The target was the nitrate reductase NapAB chaperone NapD from Sphaerotilaceae: MSVLGVVLRALPPSLPALLPKLLAEPGVDITHNPGDGRLVLVIEDTVQGSAAATLGRIAVLPELLSSTLVYEYSGPDAPAPEGHHGGHLDWRRDLTELDATRP

The starting antibody Fv had a heavy chain (HC) and a light chain (LC), each numbered sequentially: VH: QVQLVQSGAEVKKPGASVKVSCKASGYTFTSYIINWVRQAPGQGLEWMGWILLSNGDTDYAQKVQGRVTMTADTSTSTAYMDLRSLRSDDTAVYYCARMPSRPGDYEELVWGQGTTVTVSS VL: DIVMTQTPLSLSVTPGQPASISCKSSQSVLEIAGHSLLYWYLQKPGQPPQLLIYEASNRFSGVPDRFSGSGSGTDFTLKISRVEAEDVGIYYCMQDDLLSITFGQGTKVEIK

This is the structural model for those sequences.
Amino acid sequence: MSVLGVVLRALPPSLPALLPKLLAEPGVDITHNPGDGRLVLVIEDTVQGSAAATLGRIAVLPELLSSTLVYEYSGPDAPAPEGHHGGHLDWRRDLTELDATRP
Amino acid sequence: QVQLVQSGAEVKKPGASVKVSCKASGYTFTSYIINWVRQAPGQGLEWMGWILLSNGDTDYAQKVQGRVTMTADTSTSTAYMDLRSLRSDDTAVYYCARMPSRPGDYEELVWGQGTTVTVSS
Amino acid sequence: DIVMTQTPLSLSVTPGQPASISCKSSQSVLEIAGHSLLYWYLQKPGQPPQLLIYEASNRFSGVPDRFSGSGSGTDFTLKISRVEAEDVGIYYCMQDDLLSITFGQGTKVEIK
Repeated sequence: MSVLGVVLRALPPSLPALLPKLLAEPGVDITHNPGDGRLVLVIEDTVQGSAAATLGRIAVLPELLSSTLVYEYSGPDAPAPEGHHGGHLDWRRDLTELDATRP
Repeated sequence: QVQLVQSGAEVKKPGASVKVSCKASGYTFTSYIINWVRQAPGQGLEWMGWILLSNGDTDYAQKVQGRVTMTADTSTSTAYMDLRSLRSDDTAVYYCARMPSRPGDYEELVWGQGTTVTVSS
Repeated sequence: DIVMTQTPLSLSVTPGQPASISCKSSQSVLEIAGHSLLYWYLQKPGQPPQLLIYEASNRFSGVPDRFSGSGSGTDFTLKISRVEAEDVGIYYCMQDDLLSITFGQGTKVEIK
């Protein structure tokens, strides 16, 4: 079970349009919203999809200036990736689906 | 193995600026958040802000908002903290640190050695 | 901003005796998947801070088992079961809400 901590940035006037879109996503909790355009989200895996897939949908929202992964937790019961020998998951791999220009 | 090496001590007058550098060695620089923390003589730790080196994203503590700029140069693996309009109460040791608030390898948690900045007339 | 309040601010401990440090926050510390983002640091004289406890109760690598952390919500405790001379320094709690970081005021631990 994966949990992602994400900082979003938007212009403050964009928040009324942005917030409903975030709350419509499964497994999203807005943990900090000081009202100045910065938001902290916690995104969990759900039966509907992974936290990474949810972040991928959020990261392309037109209201956003940026999205930044700042925390990741993978539970001890997370399945090991096929084709890699039982190693610790690199959280950057989950972000590669969001950035095709990575080296 | 992993080290953060900071620039040397600085003496400044009120109203001047200081730019402290923090050079990383041993690992790829752009994958991590660098925090800046200061400590006035005989006082506790005060967080100043962080920078995500992959995209330059920052957040600053309210007390220094408007006076601080944090940047990075990935080609030299160096983070910078520029503090402007210095006051005597900015006298402190300034640390850069990789801290546990970032996804990644906990074995890379390290603090720089500190940079003493003295602001006096 | 969340305020982190440590008590006591100073301890003088006979070697081999226990010590206990309280950290209280003005609002609930962020909890993710059952883990409170609350940290304990030790700053020994003349050194940068070093991590002791992460996520309220987990000892960092190499930290002796005489150190233990506990708590949730707004109340957290660091305990040292038997204080040794090498434990002298200033102990800080730290919260992280993934946007900003706040330290407690520090608790100075000395050998009596």

All structures and outcomes were computational predictions, unconfirmed by experiment.

## Trial 1

Alanine in place of HC Pro103 and arginine in place of LC His35 were predicted to be helpful and were kept. In CDR-H3, the proline had rested against target Tyr71, whereas alanine only grazed target Glu72. The arginine in CDR-L1 retained histidine's packing on target Tyr73. The pose shifted, bringing HC Trp50 onto target Val70, so the benefit may have come from repositioning.

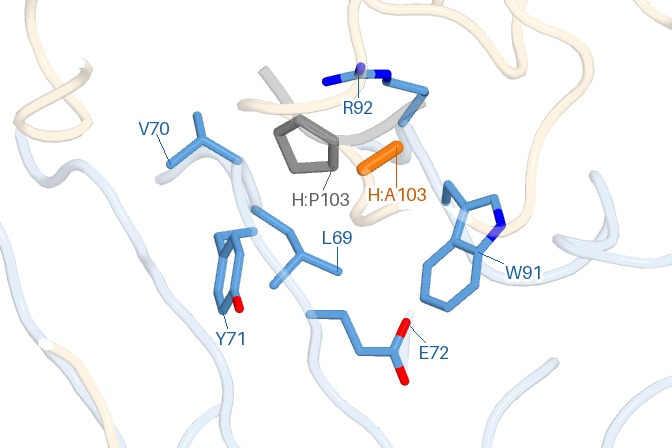
Alanine (orange) in place of HC Pro103 (gray), with target residues including Tyr71 and Glu72 in blue. Throughout, dashed lines are the polar contacts of just the one model drawn; only those that persist from model to model count as bonds in the text.

## Trial 2

Aspartate in place of HC Ser31, phenylalanine in place of HC Ile33 and methionine in place of HC Glu107 made little predicted difference and were dropped. Phenylalanine extended CDR-H1 packing from target Val70 to Thr68, methionine reached target Leu98, and aspartate lost serine's faint contacts with target Trp91 and Arg92. The added packing brought no evident net gain.

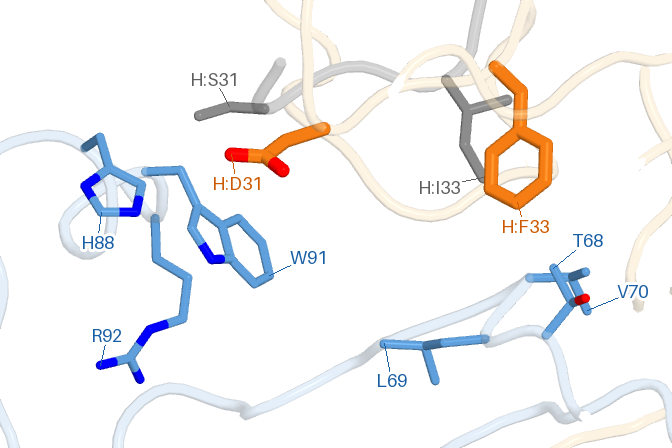
Phenylalanine in place of HC Ile33 and aspartate in place of HC Ser31, with target Thr68, Val70, Trp91 and Arg92.

## Trial 3

With phenylalanine in place of HC Ile33, asparagine in place of HC Ser101 and serine in place of LC Ile101, the Fv was more likely to bind, by the model, and became the best design so far. The aromatic ring again covered target Thr68 and Val70. Asparagine in CDR-H3 added light contacts with target Glu72 and His88, while LC position 101 remained disengaged. Since phenylalanine had also appeared in the neutral second trial, its accompanying swaps probably mattered.

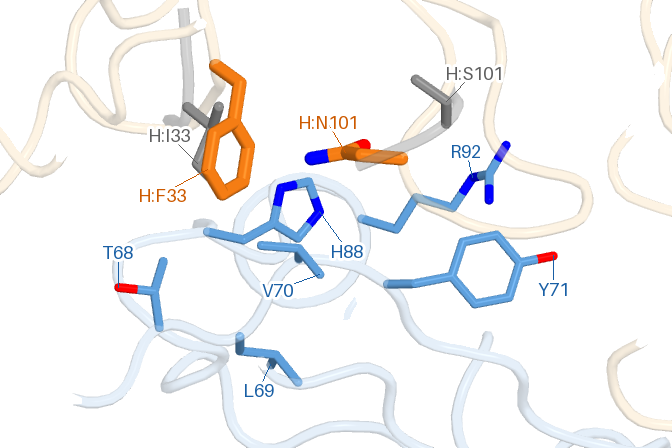
Phenylalanine in place of HC Ile33 and asparagine in place of HC Ser101, with target Thr68, Val70, Tyr71 and His88.

## Trial 4

Leucine in place of LC Phe60 and asparagine in place of LC Asp97 were together predicted to help and were carried forward. Neither residue at LC position 60 steadily touched the target. In CDR-L3, aspartate had packed against target His32, while asparagine merely brushed His32 and Val40. The gain may have been indirect, as a shifted pose set HC Arg102 against target Arg92 and LC Leu98 against target Gly5.

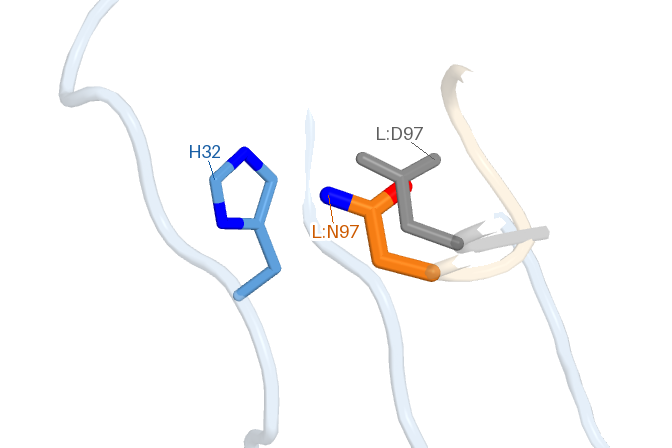
Asparagine in place of LC Asp97, with target His32.

## Trial 5

Lysine in place of HC Arg102 and serine in place of HC Glu108 were predicted to be harmless but offered no gain, so neither was kept. Arginine had formed a salt bridge with target Glu72 while lying near the positive target Arg92. Lysine simply packed on Glu72, so the lost attraction and relieved repulsion may have cancelled. HC position 108 had no stable contact either way.

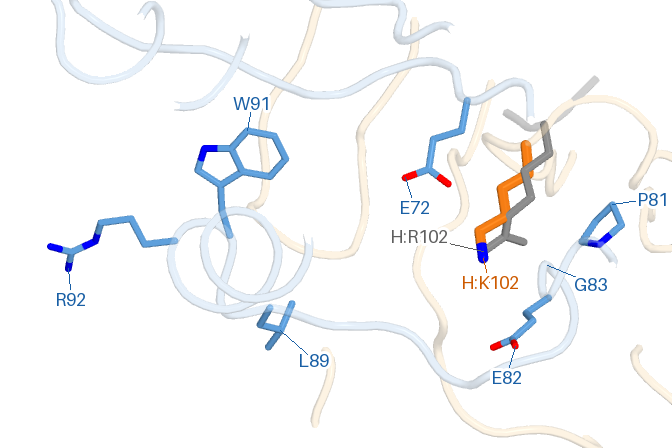
Lysine in place of HC Arg102, with target Glu72, Trp91 and Arg92.

## Trial 6

Tyrosine in place of HC Phe29, valine in place of HC Ala103 and phenylalanine in place of LC Leu98 were predicted to be harmful and were discarded. HC position 29 lay outside the interface, and valine preserved alanine's contacts. The CDR-L3 leucine had fitted against target Gly5, Val40, Val70 and Tyr71, but phenylalanine lost Gly5 and Val40, suggesting that a flat ring suited this hydrophobic patch poorly. The salt bridge from HC Asp59 to target Arg9 also disappeared.

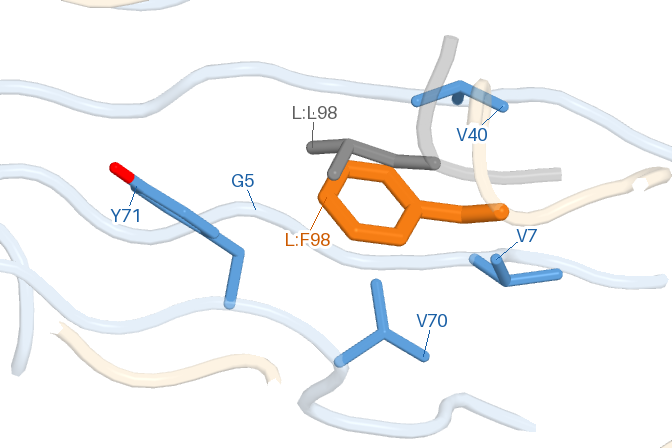
Phenylalanine in place of LC Leu98, with target Gly5, Val40, Val70 and Tyr71.

## Trial 7

Threonine in place of HC Ser54, with tyrosine in place of both HC Asn101 and HC Ala103, made binding less likely, by the model, and the set was dropped. Both tyrosines preserved backbone hydrogen bonds with target Glu72, and HC Tyr101 added packing along target Leu69 to Glu72 and on Leu89. However, HC Tyr103 lost target Tyr71, HC Arg102 stopped packing on target Arg92, and threonine lost a marginal contact with target Thr96. Bulky rings may have fitted poorly where the two backbones paired.

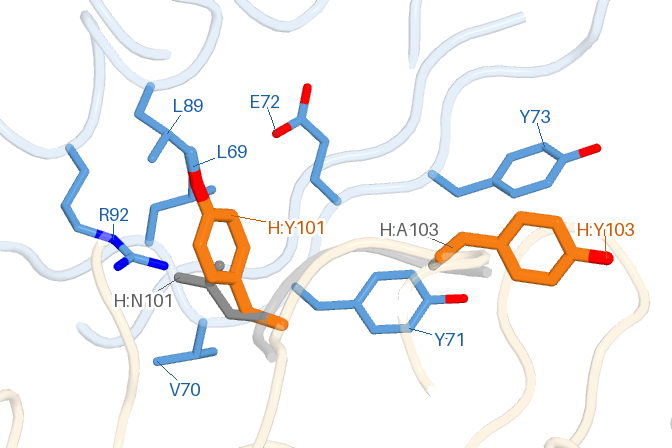
Tyrosines in place of HC Asn101 and Ala103, with target Leu69 through Tyr73 and Leu89.

## Trial 8

The prediction hardly moved with aspartate in place of HC Ser31 and serine in place of LC Asp96, and the best design so far stood. HC Ser31 had skimmed target Arg92, and neither new residue held a contact. HC Leu52 settled on target Thr68, perhaps offsetting HC Arg102's loss of its salt bridge with target Glu72 and its packing on Arg92.

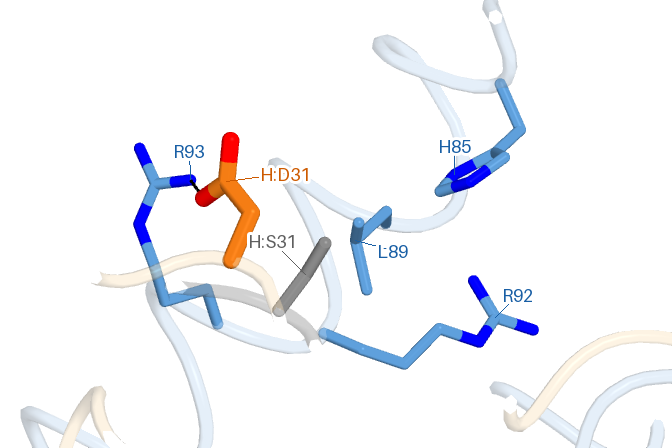
Aspartate in place of HC Ser31, with target His85, Leu89, Arg92 and Arg93.

## Trial 9

Tyrosine in place of HC Phe33, proline in place of LC Asn97 and methionine in place of LC Leu99 were predicted to be very harmful and were rejected. Tyrosine only grazed target Val70, where phenylalanine had packed, and proline lost a faint contact with target His32. Methionine kept leucine's contacts with target Val7 and Arg38 and added His32 and Val40. Looser Val70 packing or proline's restriction of the CDR-L3 backbone could have been responsible.

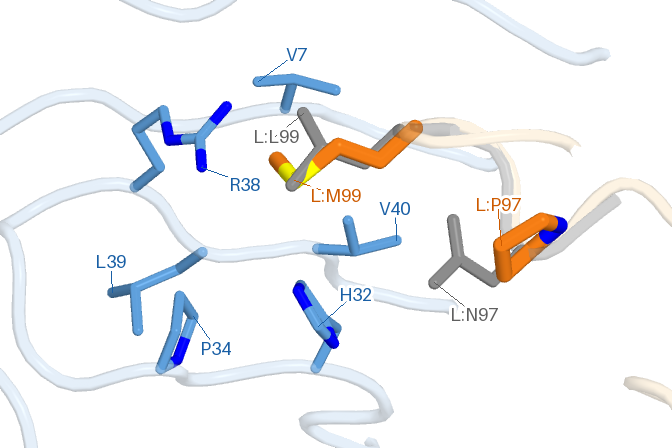
Methionine in place of LC Leu99 and proline in place of LC Asn97, with target Val7, His32, Arg38 and Val40.

## Trial 10

A variant with asparagine in place of HC Tyr27, aspartate in place of HC Ser31 and tyrosine in place of LC Leu98 was less likely to bind, by the model, and was set aside. The two HC positions had little or no contact before or after. Like phenylalanine earlier, LC Tyr98 held target Val70 and Tyr71 but lost Gly5 and Val40, again suggesting a shape mismatch. HC Asp57 also lost its salt bridge with target Arg9.

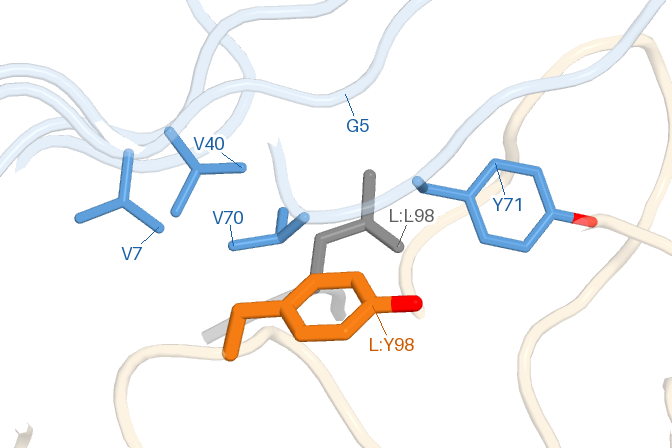
Tyrosine in place of LC Leu98, with target Gly5, Val40, Val70 and Tyr71.

## Trial 11

Glutamine in place of both HC Ser31 and HC Asp57, with tyrosine in place of HC Asn101, was predicted to be harmful, and none was kept. In CDR-H2, aspartate had made a salt bridge with target Arg9 and a hydrogen bond to Thr68, and neutral glutamine made neither. That loss may have outweighed new packing by HC Gln31 on target Leu89 and by HC Tyr101 on target Leu69, Glu72 and Arg92. The tyrosine, shared with trial 7, could also have contributed to the decline.

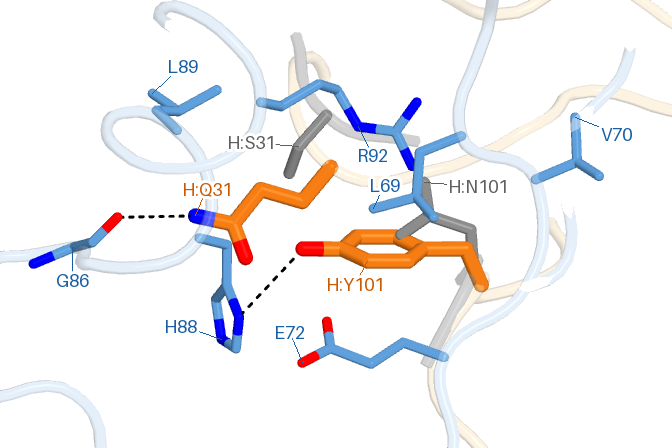
Tyrosine in place of HC Asn101 and glutamine in place of HC Ser31, with target Leu69, Glu72, Leu89 and Arg92.

## Trial 12

Serine in place of HC Leu52, tryptophan in place of HC Met99 and lysine in place of LC Ala33 made binding more likely, by the model, and all were retained. The CDR-L1 alanine had touched target Tyr73, whereas the long, positive lysine lay against target Val3 and formed a salt bridge with Glu44. Serine, like leucine, only brushed target Thr68, and HC position 99 remained without a stable contact. As the pose shifted, HC Asn55 gained hydrogen bonds to target Thr68 and the Ser67 backbone. These polar contacts plausibly helped, although no swap was tested alone.

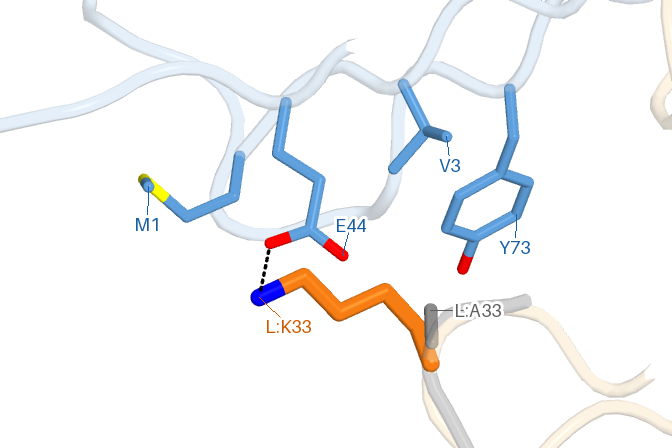
Lysine in place of LC Ala33, with target Val3, Glu44 and Tyr73.

## Trial 13

Alanine in place of HC Gly26, glycine in place of HC Thr58 and tyrosine in place of LC Leu99 were predicted to be harmful and were not adopted. Alanine lost a slight contact with target Asp99, and glycine kept the backbone hydrogen bond to target Arg9. Tyrosine gained packing on target His32 and Val40 and a hydrogen bond to His32, but gave up Val7. That loss, or HC Ala103 leaving target Tyr71, may have explained the result.

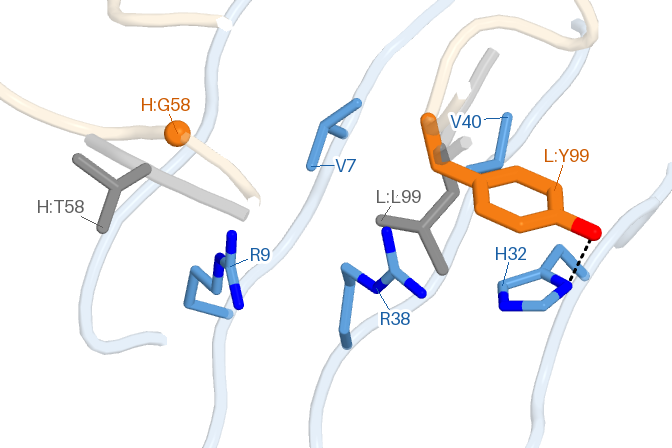
Tyrosine in place of LC Leu99 and glycine in place of HC Thr58, with target Val7, Arg9, His32 and Arg38.

## Trial 14

With proline in place of LC Ile32 and lysine in place of LC Arg35, the Fv was far less likely to bind, by the model, and both swaps were discarded. Isoleucine had spanned target Val3, Val42 and Tyr71, and proline no longer reached Val42. Lysine retained packing on target Tyr73, while HC Ala103 lost target Tyr71. Proline may have both underfilled the hydrophobic patch and distorted CDR-L1.

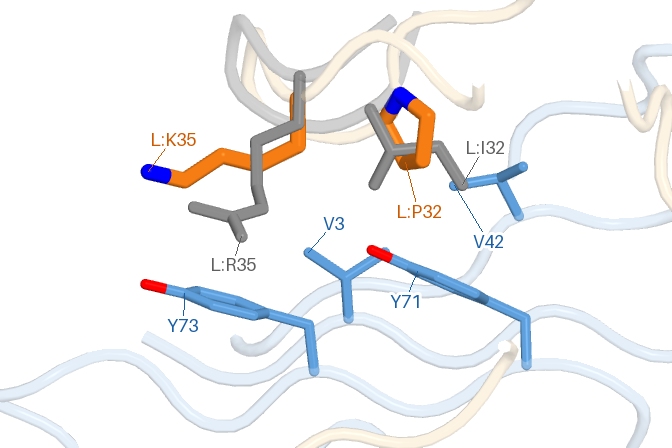
Proline in place of LC Ile32 and lysine in place of LC Arg35, with target Val3, Val42, Tyr71 and Tyr73.

## Trial 15

Tyrosine in place of HC Ser52 and valine in place of LC Leu98 were predicted to be strongly harmful and were dropped. Serine had lightly touched target Thr68, and leucine had packed against target Val40, Val70 and Tyr71. The variant could not be placed reliably on the target, so no new contacts could explain the result. Valine may have been too short, or tyrosine too large.

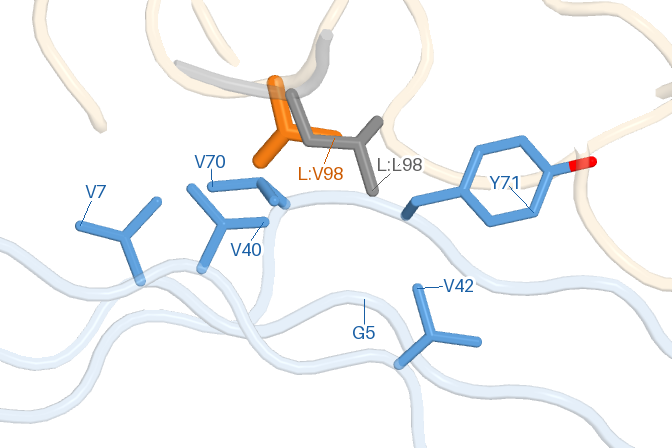
Valine in place of LC Leu98, overlaid on the earlier design's pose, with target Val40, Val70 and Tyr71.

## Trial 16

Aspartate in place of HC Ser31, glutamate in place of HC Asp105 and glycine in place of HC Glu108 were predicted to be roughly neutral, leaving the best design so far unchanged. HC Asp105 had formed a salt bridge with target Arg92, which the other two residues had grazed. None of the replacements held a contact, suggesting that this bridge contributed little.

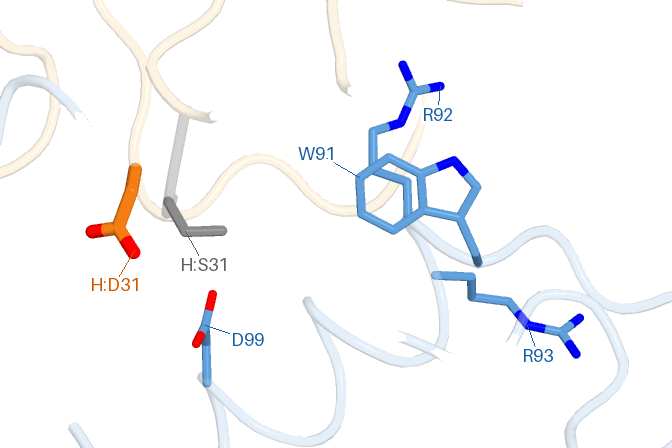
Aspartate in place of HC Ser31, with target Trp91, Arg92, Arg93 and Asp99.

## Final design

The overall best design combined the swaps from trials 1, 3, 4 and 12: VH: QVQLVQSGAEVKKPGASVKVSCKASGYTFTSYFINWVRQAPGQGLEWMGWISLSNGDTDYAQKVQGRVTMTADTSTSTAYMDLRSLRSDDTAVYYCARWPNRAGDYEELVWGQGTTVTVSS VL: DIVMTQTPLSLSVTPGQPASISCKSSQSVLEIKGRSLLYWYLQKPGQPPQLLIYEASNRLSGVPDRFSGSGSGTDFTLKISRVEAEDVGIYYCMQDNLLSSTFGQGTKVEIK

By the model, it was far more likely to bind than the starting Fv, and its interface was predicted with moderate confidence.

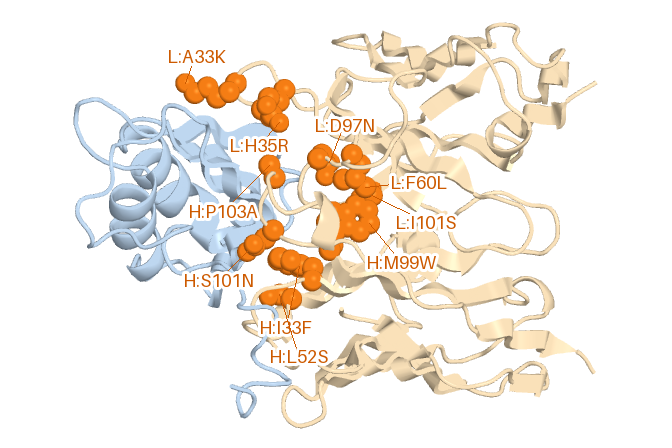
The final complex, with the target pale blue, the binder pale orange and side chains that differ from the start as orange spheres.

The predictions favored aliphatic side chains on the target's hydrophobic strands: LC Ile32 on target Val3, Val42 and Tyr71, LC Leu98 on target Val40, Val70 and Tyr71, and LC Leu99 on target Val7 and Arg38. HC Phe33 and Trp50 added aromatic cover over target Val70, while compact HC Asn101 and Ala103 paired with the backbone of target Glu72. Around this core, the favored design matched charges, with HC Asp57 and Asp59 facing the target's Arg9 and Arg38 patch, LC Lys33 facing target Glu44, and HC Arg102 facing target Glu72.

Because swaps always came in groups, individual effects remained inferences. The predictions disfavored variants that replaced LC Leu98 or Leu99, put proline at LC position 32 or 97, neutralized HC Asp57, or placed tyrosine at HC position 33, 52, 101 or 103. Overall, they favored close fit on the strands and complementary charges beside them over bulkier side chains that merely added contacts.